Redesigning a minibinder against a bacterial dehydratase

The target is (3R)-hydroxymyristoyl-[acyl-carrier-protein] dehydratase from Gammaproteobacteria.

Target sequence: MMLPEETGRSLEHSSATFCLTLSPELFWFKGHFPQQALLPGVTQIHWAVHYATEAFALNRRFSGIDVVKFQRPLFPGESVVLTLSWDEEKGRLSFQYRCQDAIASSGRIDLCL

Starting binder sequence: GPDREQIFVWIIDRDGRLMYIDLQPNEEGALAWAREKIENLTDEERREIESINVQVMGPDGRKVKRTITVNPGMTREEIIEQIERAIRELLREQ

A model of the two together, with the target as the first chain:
């Protein structure tokens, strides 16, 4: 299992929201880490790009990471809300993961033509 | 956080899509990940790679990036050597 369970979505022109459940069976928890499973930060970046590409019908190249902040771990079984915002003029994807109405992570990704 | 170095290494396919990405806090981790990843690519994945990118973000928010174009004739060891050089050089620039 490479992607979380999607329990809802809301799509707009330049923004999208995805409600996700982090199944304990996700591949990304294996060995990360043996004493306490948590969702890798880079997995959160990869998923943000994956969902944004679908939501905004992007045909863009991954070209850089402008900023990323990981403020709290995400654990197996948690439900998260992924919020995405696309700035076509700058070629920038903004993402935020929230868990229990608190920010878990956020960032901006460069996607070029 | 922004108070520590962040070493991103990512691999892009020929359509510009993200194949793999990793984040490491130090040189040792980044070098280990890169070697293990490149050594364990399938032949199909190896043929799909367009570039490998290294980005180091320092505690002051400064970013430096190096792109390694992967040619069909490059061996896995040549790719690993270029990644290792890029990581070391970018860390010296920070």
């Amino acid at each position: 299992m490479m992607l979380p369970e999607e329990t809802g979505r809301s799509l707009e022109h330049s923004s999208a929201t995805f409600c996700l459940t982090l199944s304990p069976e996700l591949f990304w928890f294996k060995g990360h880490f043996p004493q306490q499973a948590l969702l890798p930060g880079v997995t959160q970046i990869h998923w943000a790009v994956h969902y944004a590409t679908e939501a905004f019908a992007l045909n863009r190249r991954f070209s850089g990471i402008d900023v990323v902040k990981f403020q709290r771990p995400l654990f197996p079984g948690e439900s998260v809300v992924l919020t995405l915002s696309w700035d076509e003029e700058k070629g920038r994807l903004s993402f935020q993961y929230r868990c229990q109405d608190a920010i878990a992570s956020s960032g901006r990704i460069d996607l070029c033509l | 956080g922004p108070d520590r170095e962040q070493i991103f290494v990512w691999i892009i396919d020929r359509d510009g899509r993200l194949m793999y990405i990793d984040l490491q806090p130090n040189e040792e981790g980044a070098l280990a990940w890169a070697r293990e990843k490149i050594e364990n690519l399938t032949d199909e994945e190896r043929r799909e790679i367009e570039s490998i990118n290294v980005q180091v973000m320092g505690p002051d928010g400064r970013k430096v990036k190096r792109t390694i174009t992967v040619n069909p004739g490059m061996t896995r060891e040549e790719i690993i050597e270029q990644i290792e050089r890029a990581i070391r050089e970018l860390l010296r620039e920070q």

No experiment backs the structures or binding outcomes here; all are computed predictions.

Problem: What happens to predicted affinity when the binder has asparagine in place of Asp22?

Solution: It falls. This second-strand position only grazes the target's Val42, with or without its charge. Elsewhere, the binder's Ile12 and Gly16 lose their contacts with the target's Phe62, though how the mutation would cause that is unclear. The starting design remains the incumbent, the best so far.

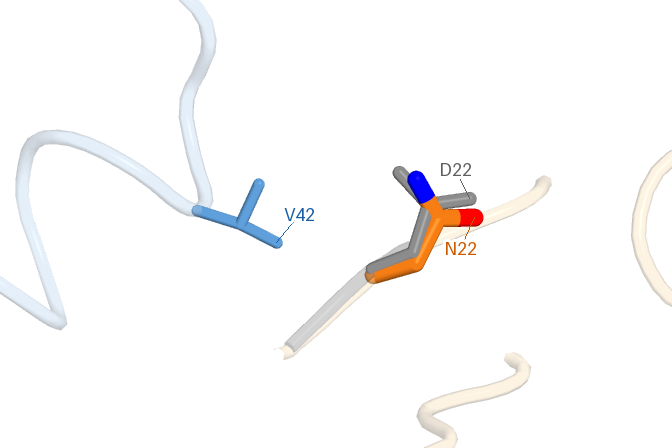
Asparagine in place of Asp22 near the target's Val42, with the old side chain gray, the new one orange and target residues blue. The close-ups each come from a single predicted structure, whose polar contacts are dashed; the description keeps to bonds found in a majority of the models.

Problem: Is a variant with threonine in place of Arg14 and leucine in place of Met57 predicted to out-bind the incumbent?

Solution: No, it falls short. The binder's loop loses a light touch from position 14 to the target's Arg61. On the third strand, Met57 brushed the target's Ile65, Asp66 and Val67, whereas leucine misses Ile65. A new salt bridge from the binder's Lys63 to the target's Asp110 apparently cannot compensate. Either mutation could be responsible.

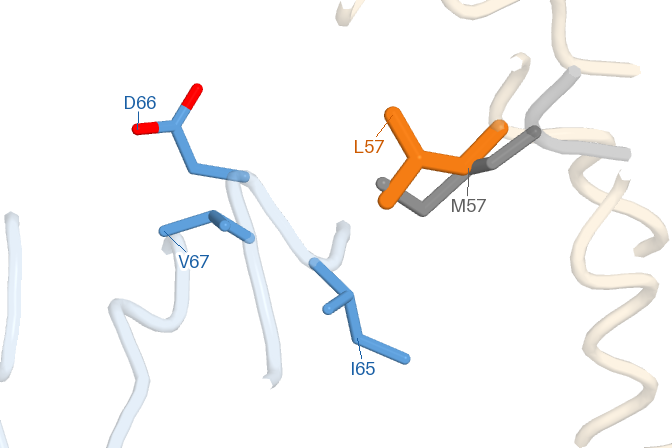
Leucine in place of Met57, with the target's Ile65, Asp66 and Val67.

Problem: Does tyrosine in place of Phe8, together with phenylalanine in place of Gln55, hurt or help predicted binding?

Solution: It hurts badly. Phe8, on the binder's first strand, lies against the target's Ile65 and Val68, and tyrosine keeps only Ile65. Gln55, on the third strand, hydrogen-bonds to the backbone of Ile65, which a phenylalanine side chain cannot do, although it rests against that residue. Either loss might matter.

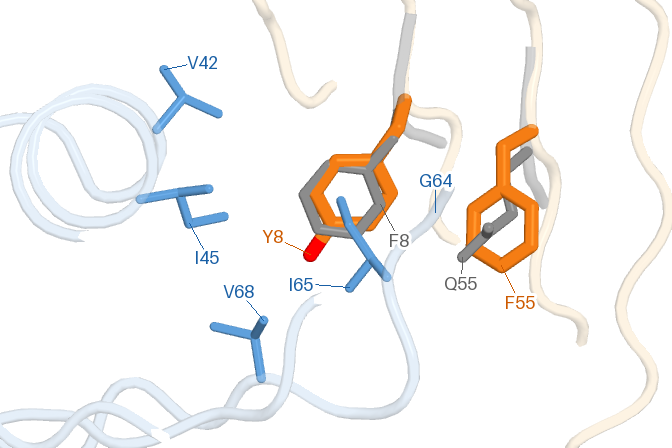
Tyrosine in place of Phe8 and phenylalanine in place of Gln55, with the target's Val42, Ile45, Gly64, Ile65 and Val68.

Problem: True or false: lysine in place of Met57 makes the binder weaker in the prediction.

Solution: True, much weaker. Lysine still skims the target's Asp66 and Val67, but it loses Ile65 and forms no salt bridge with the aspartate. An unpaired charge probably sits poorly beside these hydrophobic residues.

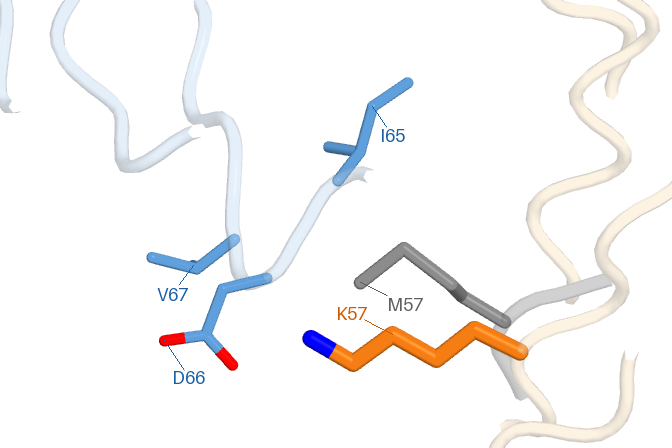
Lysine in place of Met57, with the target's Ile65, Asp66 and Val67.

Problem: What does glutamate in place of Asp22, along with isoleucine in place of Met57, do to predicted binding?

Solution: It strengthens binding, and both mutations enter the incumbent. Glu22 stays marginal to the target's Val42, while Ile57 turns a glancing contact with the target's Ile65 into real packing. The binder's Trp10 gains a hydrogen bond to the backbone of the target's Phe62. The binder's Ile12 and Gly16 let go of Phe62, as in the first step, so that loss alone need not be damaging.

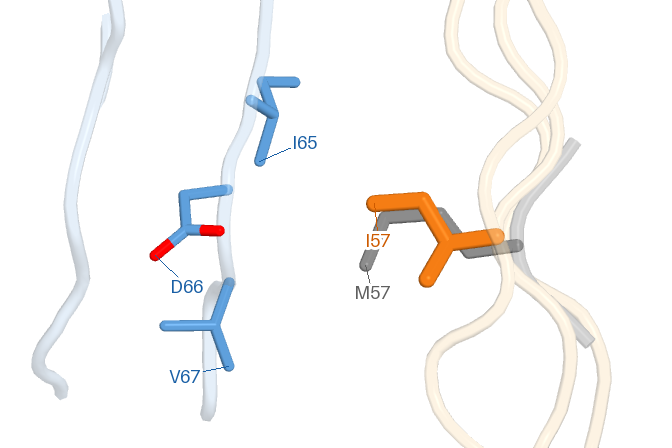
Isoleucine in place of Met57, with the target's Ile65, Asp66 and Val67.

Problem: How does predicted affinity respond to methionine in place of Ile57, with Glu22 retained?

Solution: It falls, so Ile57 stays. Methionine also nestles against the target's Ile65 here, but the binder's Lys63 stops packing against the target's Asp66. This reversal isolates a benefit from isoleucine, perhaps because its stiffer, beta-branched side chain suits a strand.

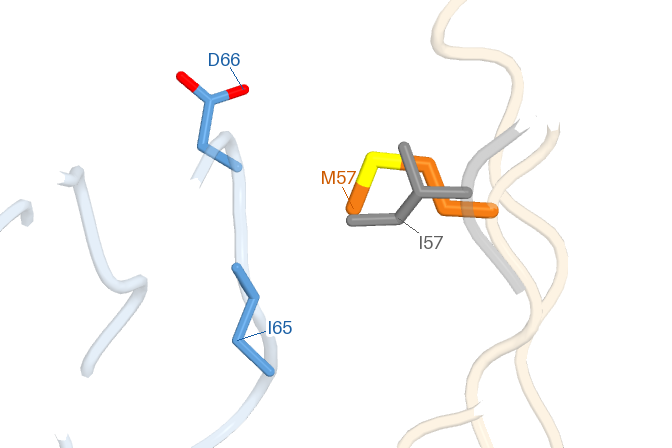
Methionine in place of Ile57, with the target's Ile65 and Asp66.

Problem: Can a variant with methionine in place of Gln6 and leucine in place of Glu22 beat the incumbent's predicted binding?

Solution: No, it falls far short. On the binder's first strand, Met6 sits more snugly against the target's Val68 than glutamine did, and Leu22 remains peripheral to the target's Val42. The binder's Lys63 even adds a hydrogen bond to the backbone of the target's Asp66. These contacts do not explain the drop.

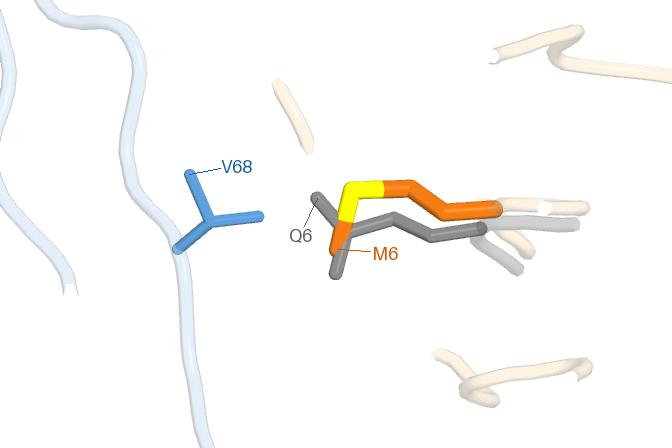
Methionine in place of Gln6, beside the target's Val68.

Problem: Say whether leucine in place of Arg17, plus tryptophan in place of Gln55, is predicted to hurt or help binding.

Solution: It hurts greatly, and the binder can no longer be placed reliably on the target. Its loop residue Arg17 had only skirted the target's Thr53 and Leu58, while Gln55 bonded to the backbone of the target's Ile65. A bulky ring may not fit there, but the pair cannot be separated.

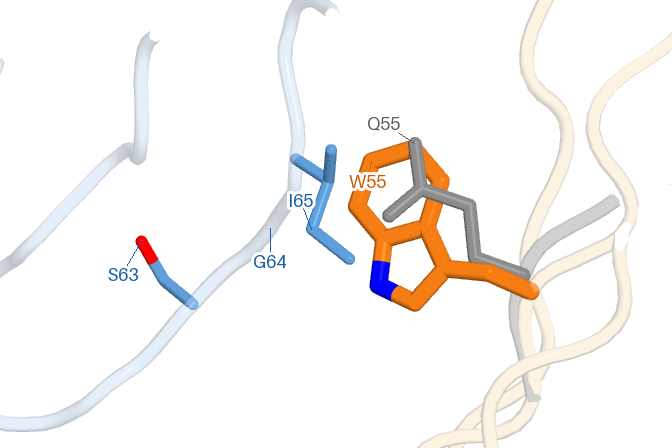
Tryptophan in place of Gln55, overlaid on the earlier design's pose, with the target's Ser63, Gly64 and Ile65.

Problem: True or false: glutamate in place of Ser51 weakens predicted binding.

Solution: False, binding gets stronger. Ser51, on the binder's third strand, had no lasting contact with the target. The longer, negatively charged glutamate forms a salt bridge with the target's Arg61, a likely source of the gain. Glu51 joins the incumbent.

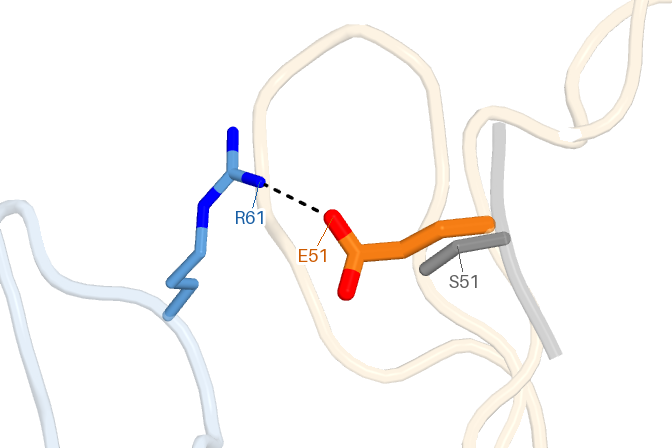
Glutamate in place of Ser51, with the target's Arg61.

Problem: What do proline in place of Met19 and arginine in place of Glu39 do to modelled binding?

Solution: They weaken it sharply. Position 19, on the binder's second strand, only brushes the target's His46 either way, and position 39, on its first helix, makes no stable target contact. Nearby, the binder's Leu18 loses its backbone hydrogen bond to His46, and its Ile21 shifts from the target's Ile45 toward His46. The bond from the binder's Trp10 to the target's Phe62 also goes, while its Gln6 gains one to the target's Val68. Proline may distort the strand, though Arg39 could contribute.

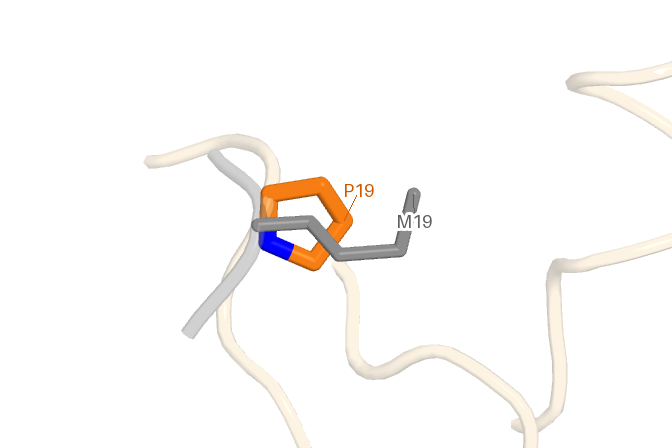
Proline in place of Met19, with no target residue near enough to draw.

Problem: What happens to expected affinity with threonine in place of Ile12 and alanine in place of Leu90?

Solution: It rises, and both mutations are carried forward. First-strand position 12 hardly meets the target's Phe62 before or after, and position 90, on the third helix, has no regular target contact, so the effect looks indirect. The binder's Gln6 now hydrogen-bonds to the backbone of the target's Val68, and its Phe8 presses against the same valine. The backbone of its Arg14 bonds to the target's Arg61. Meanwhile, Trp10's hydrogen bond and Glu51's salt bridge disappear.

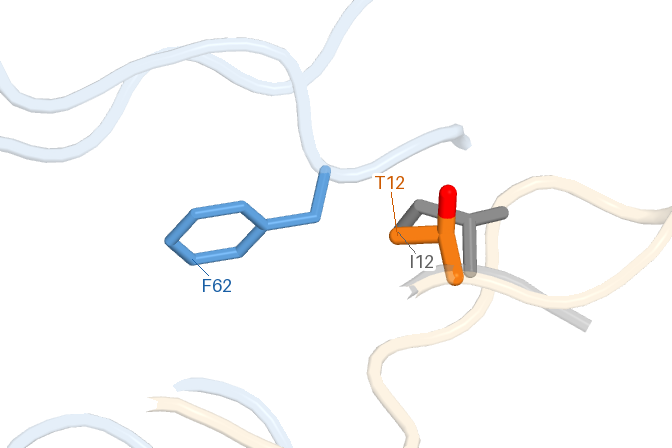
Threonine in place of Ile12, near the target's Phe62.

Problem: Is the binder expected to surpass the incumbent with threonine in place of Asp13 and leucine in place of Ile21?

Solution: No, it trails by a wide margin. Second-strand Leu21 keeps isoleucine's contacts with the target's Val42, Ile45 and Phe62 and adds His46. First-strand position 13 remains at the fringe of the target's Arg61. However, the binder's Arg14, Asp15 and Gly16 lose their backbone hydrogen bonds to Arg61 and Phe62. Asp13 may brace that loop, or leucine may shift its seating.

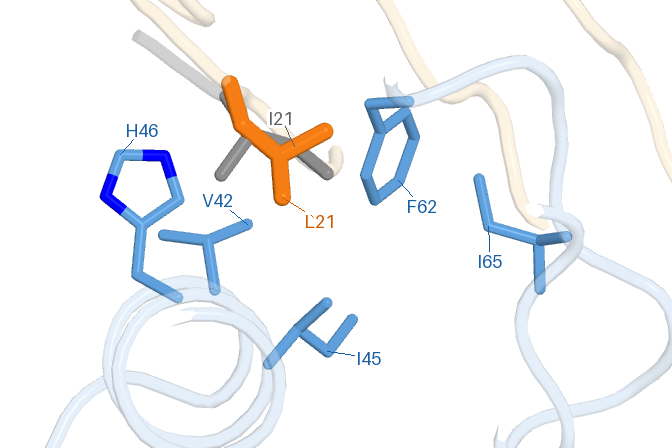
Leucine in place of Ile21, with the target's Val42, Ile45, His46, Phe62 and Ile65.

Problem: Do isoleucine in place of Arg14 and glycine in place of Leu18 hurt or help computed binding?

Solution: They hurt severely. Both binder loop positions disengage: Arg14 had a backbone bond to the target's Arg61, and Leu18 had one to the target's His46 while lying against His46 and Phe62. The neighboring bonds from Asp15 and Gly16 vanish too, as does Trp10's contact with the target's Ile65. Glycine removes a hydrophobic side chain and adds flexibility, which could loosen the loop, but its share is unknown.

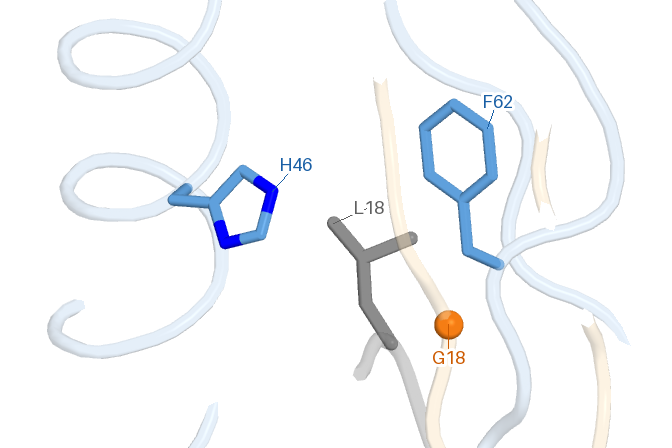
Glycine in place of Leu18, with the target's His46 and Phe62.

Problem: True or false: alanine in place of Asp13, combined with arginine in place of Gln55, lowers predicted affinity.

Solution: True, and steeply, leaving no trustworthy binding arrangement to inspect. The binder's Asp13 had been at the edge of the target's Arg61, and its Gln55 bonded to the backbone of the target's Ile65. Every replacement of either residue has come in a heavily penalized pair, which suggests keeping both without proving either essential.

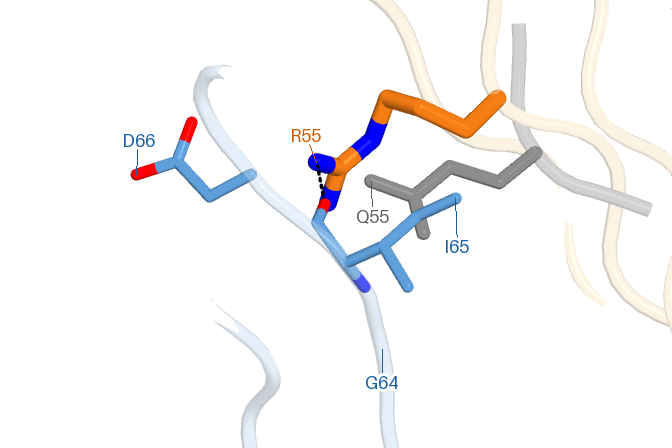
Arginine in place of Gln55, with the target's Gly64, Ile65 and Asp66.

Problem: What do valine in place of Thr12 and methionine in place of Arg14 do to predicted binding?

Solution: Nothing notable; binding holds steady and the incumbent stays. The binder's Val12 is as marginal to the target's Phe62 as threonine was. Met14 preserves the hydrogen bond to the target's Arg61, plausibly because the binder makes it through its backbone.

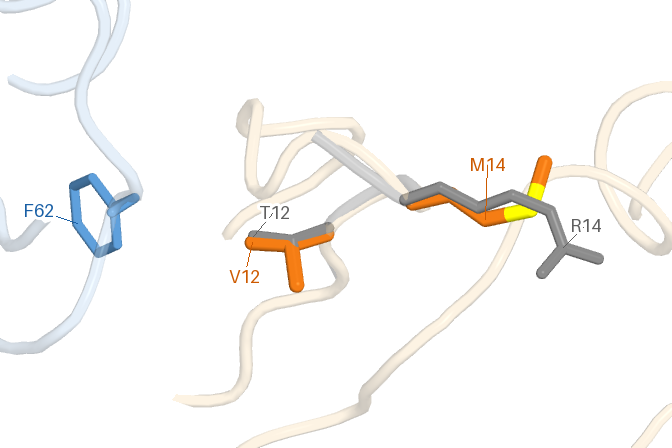
Valine in place of Thr12 and methionine in place of Arg14, with the target's Phe62.

Problem: What happens to modelled affinity when the binder's loop has asparagine in place of Asp15?

Solution: It stays about level, so Asp15 is retained. The backbone bond to the target's Arg61 gives way to light contact with Arg60 and Arg61, and the binder's Phe8 slips off the target's Val68. Neither these contacts nor the negative charge seems indispensable.

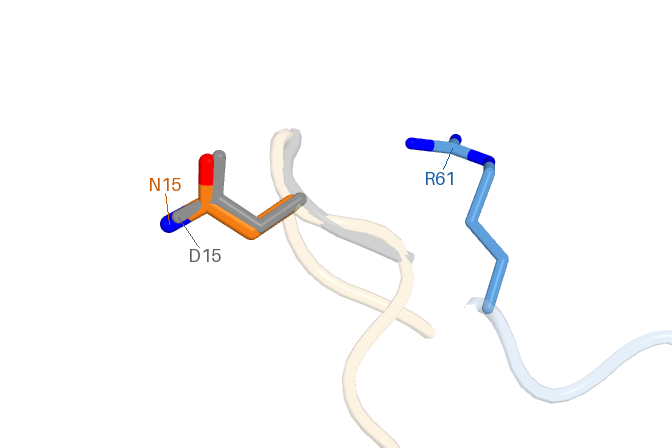
Asparagine in place of Asp15, with the target's Arg61.

Problem: Can alanine in place of Arg17 and tyrosine in place of Lys63 lift predicted binding above the incumbent's?

Solution: No, the variant falls short. The binder's Arg17 had been hydrogen-bonding to the target's loop residue Asn59. Its fourth-strand Lys63 lay along the target's Asp66, making a salt bridge and a bond to that residue's backbone. Neither replacement holds a target contact, and the binder's Phe8 leaves the target's Val68. Either lost polar link could explain the decline.

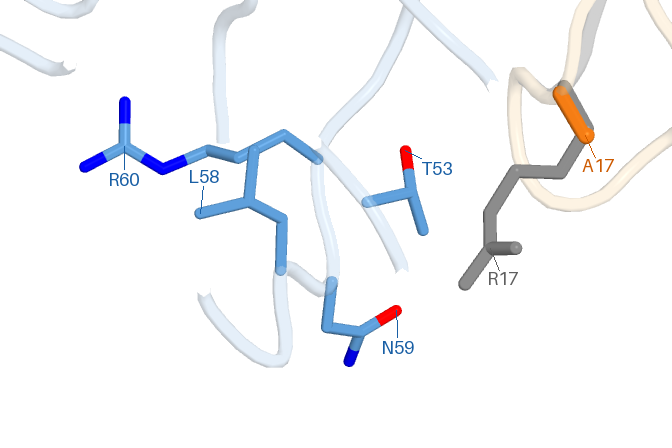
Alanine in place of Arg17, with the target's Thr53, Leu58, Asn59 and Arg60.

Problem: Say whether glycine in place of Phe8 hurts or helps in the prediction.

Solution: It hurts. The ring covered the target's Ile45, Ile65 and Val68, and glycine reaches none of them. The binder's Leu23 picks up both isoleucines, perhaps filling part of the gap, and its Lys63 finds the target's Asp110. But Trp10 leaves the target's Ile65, Leu18 loses its bond to the target's His46, and Lys63 no longer lies against the target's Asp66.

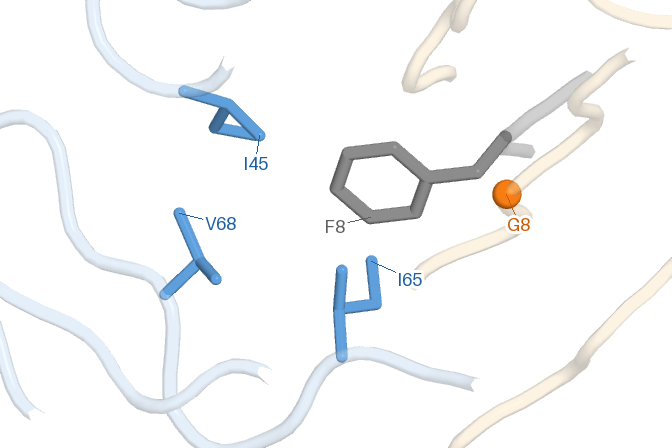
Glycine in place of Phe8, with the target's Ile45, Ile65 and Val68.

Problem: True or false: tryptophan in place of Phe8, with phenylalanine in place of Leu23, gives a weaker predicted binder.

Solution: True. Trp8 covers the same target residues as phenylalanine, but second-strand position 23 gives up the target's Phe70 for a faint touch on Val42. The binder's Gln6 loses its bond to the target's Val68, and its Trp10 parts from the target's Ile65. The larger rings may crowd their neighbors, with either or both to blame.

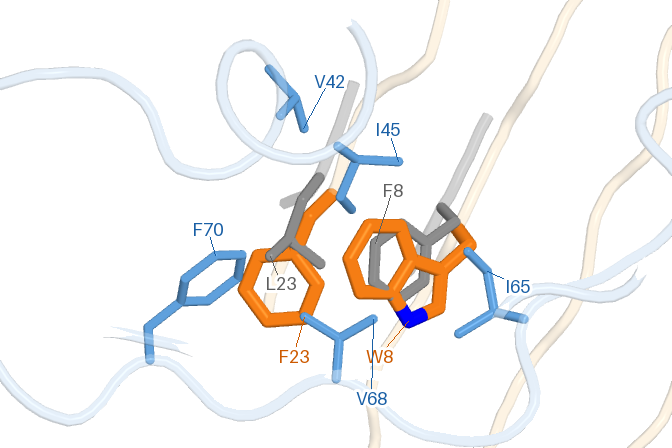
Tryptophan in place of Phe8 and phenylalanine in place of Leu23, with the target's Val42, Ile45, Ile65, Val68 and Phe70.

The best design overall carries Thr12, Glu22, Glu51, Ile57 and Ala90. It is predicted to bind far better than the starting design, with a confidently modelled interface.

Final binder sequence: GPDREQIFVWITDRDGRLMYIELQPNEEGALAWAREKIENLTDEERREIEEINVQVIGPDGRKVKRTITVNPGMTREEIIEQIERAIREALREQ

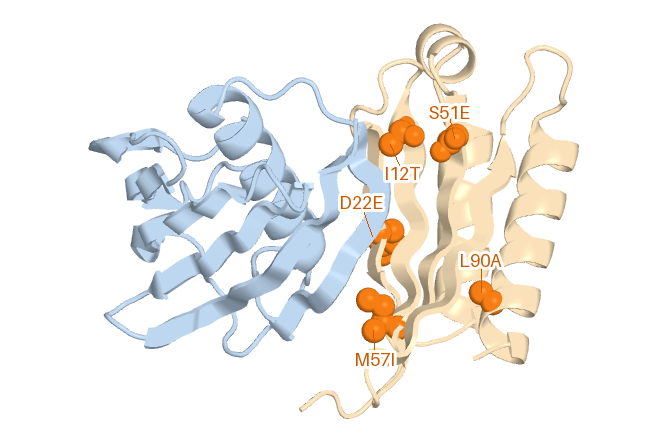
The final complex, with the target pale blue, the binder pale orange and side chains that differ from the start as orange spheres.

The predictions favor close-fitting hydrophobic side chains over the target's Val42, Ile45, Phe62, Ile65, Val68 and Phe70. The binder supplies aromatic rings with Phe8 and Trp10, and aliphatic groups with Leu18, Ile21, Leu23 and Ile57. Isoleucine beats methionine at position 57, while Trp10 itself was never varied.

Around that core, the predictions favor polar partners for the target's exposed strand backbone: the binder's Gln6 for Val68, Gln55 for Ile65 and Lys65 for Ser63. The binder's Lys63 pairs with the target's Asp66, and its Arg17 with the target's Asn59. Glutamate helps at binder position 51, although its salt bridge to the target's Arg61 does not persist. The binder's loop from 14 to 18 holds the target's Arg61, Phe62 and His46 largely through backbone bonds, and tolerates methionine at 14 or asparagine at 15.

The clearest things to avoid in the binder are lysine at 57, glycine at 8 and asparagine at 22. On the weaker evidence of paired mutations, the predictions also disfavor larger rings at 8 and 23, aromatic or positively charged residues at 55, and changes that may unsettle the loop, such as replacing Asp13 or introducing glycine at 18 or proline at 19.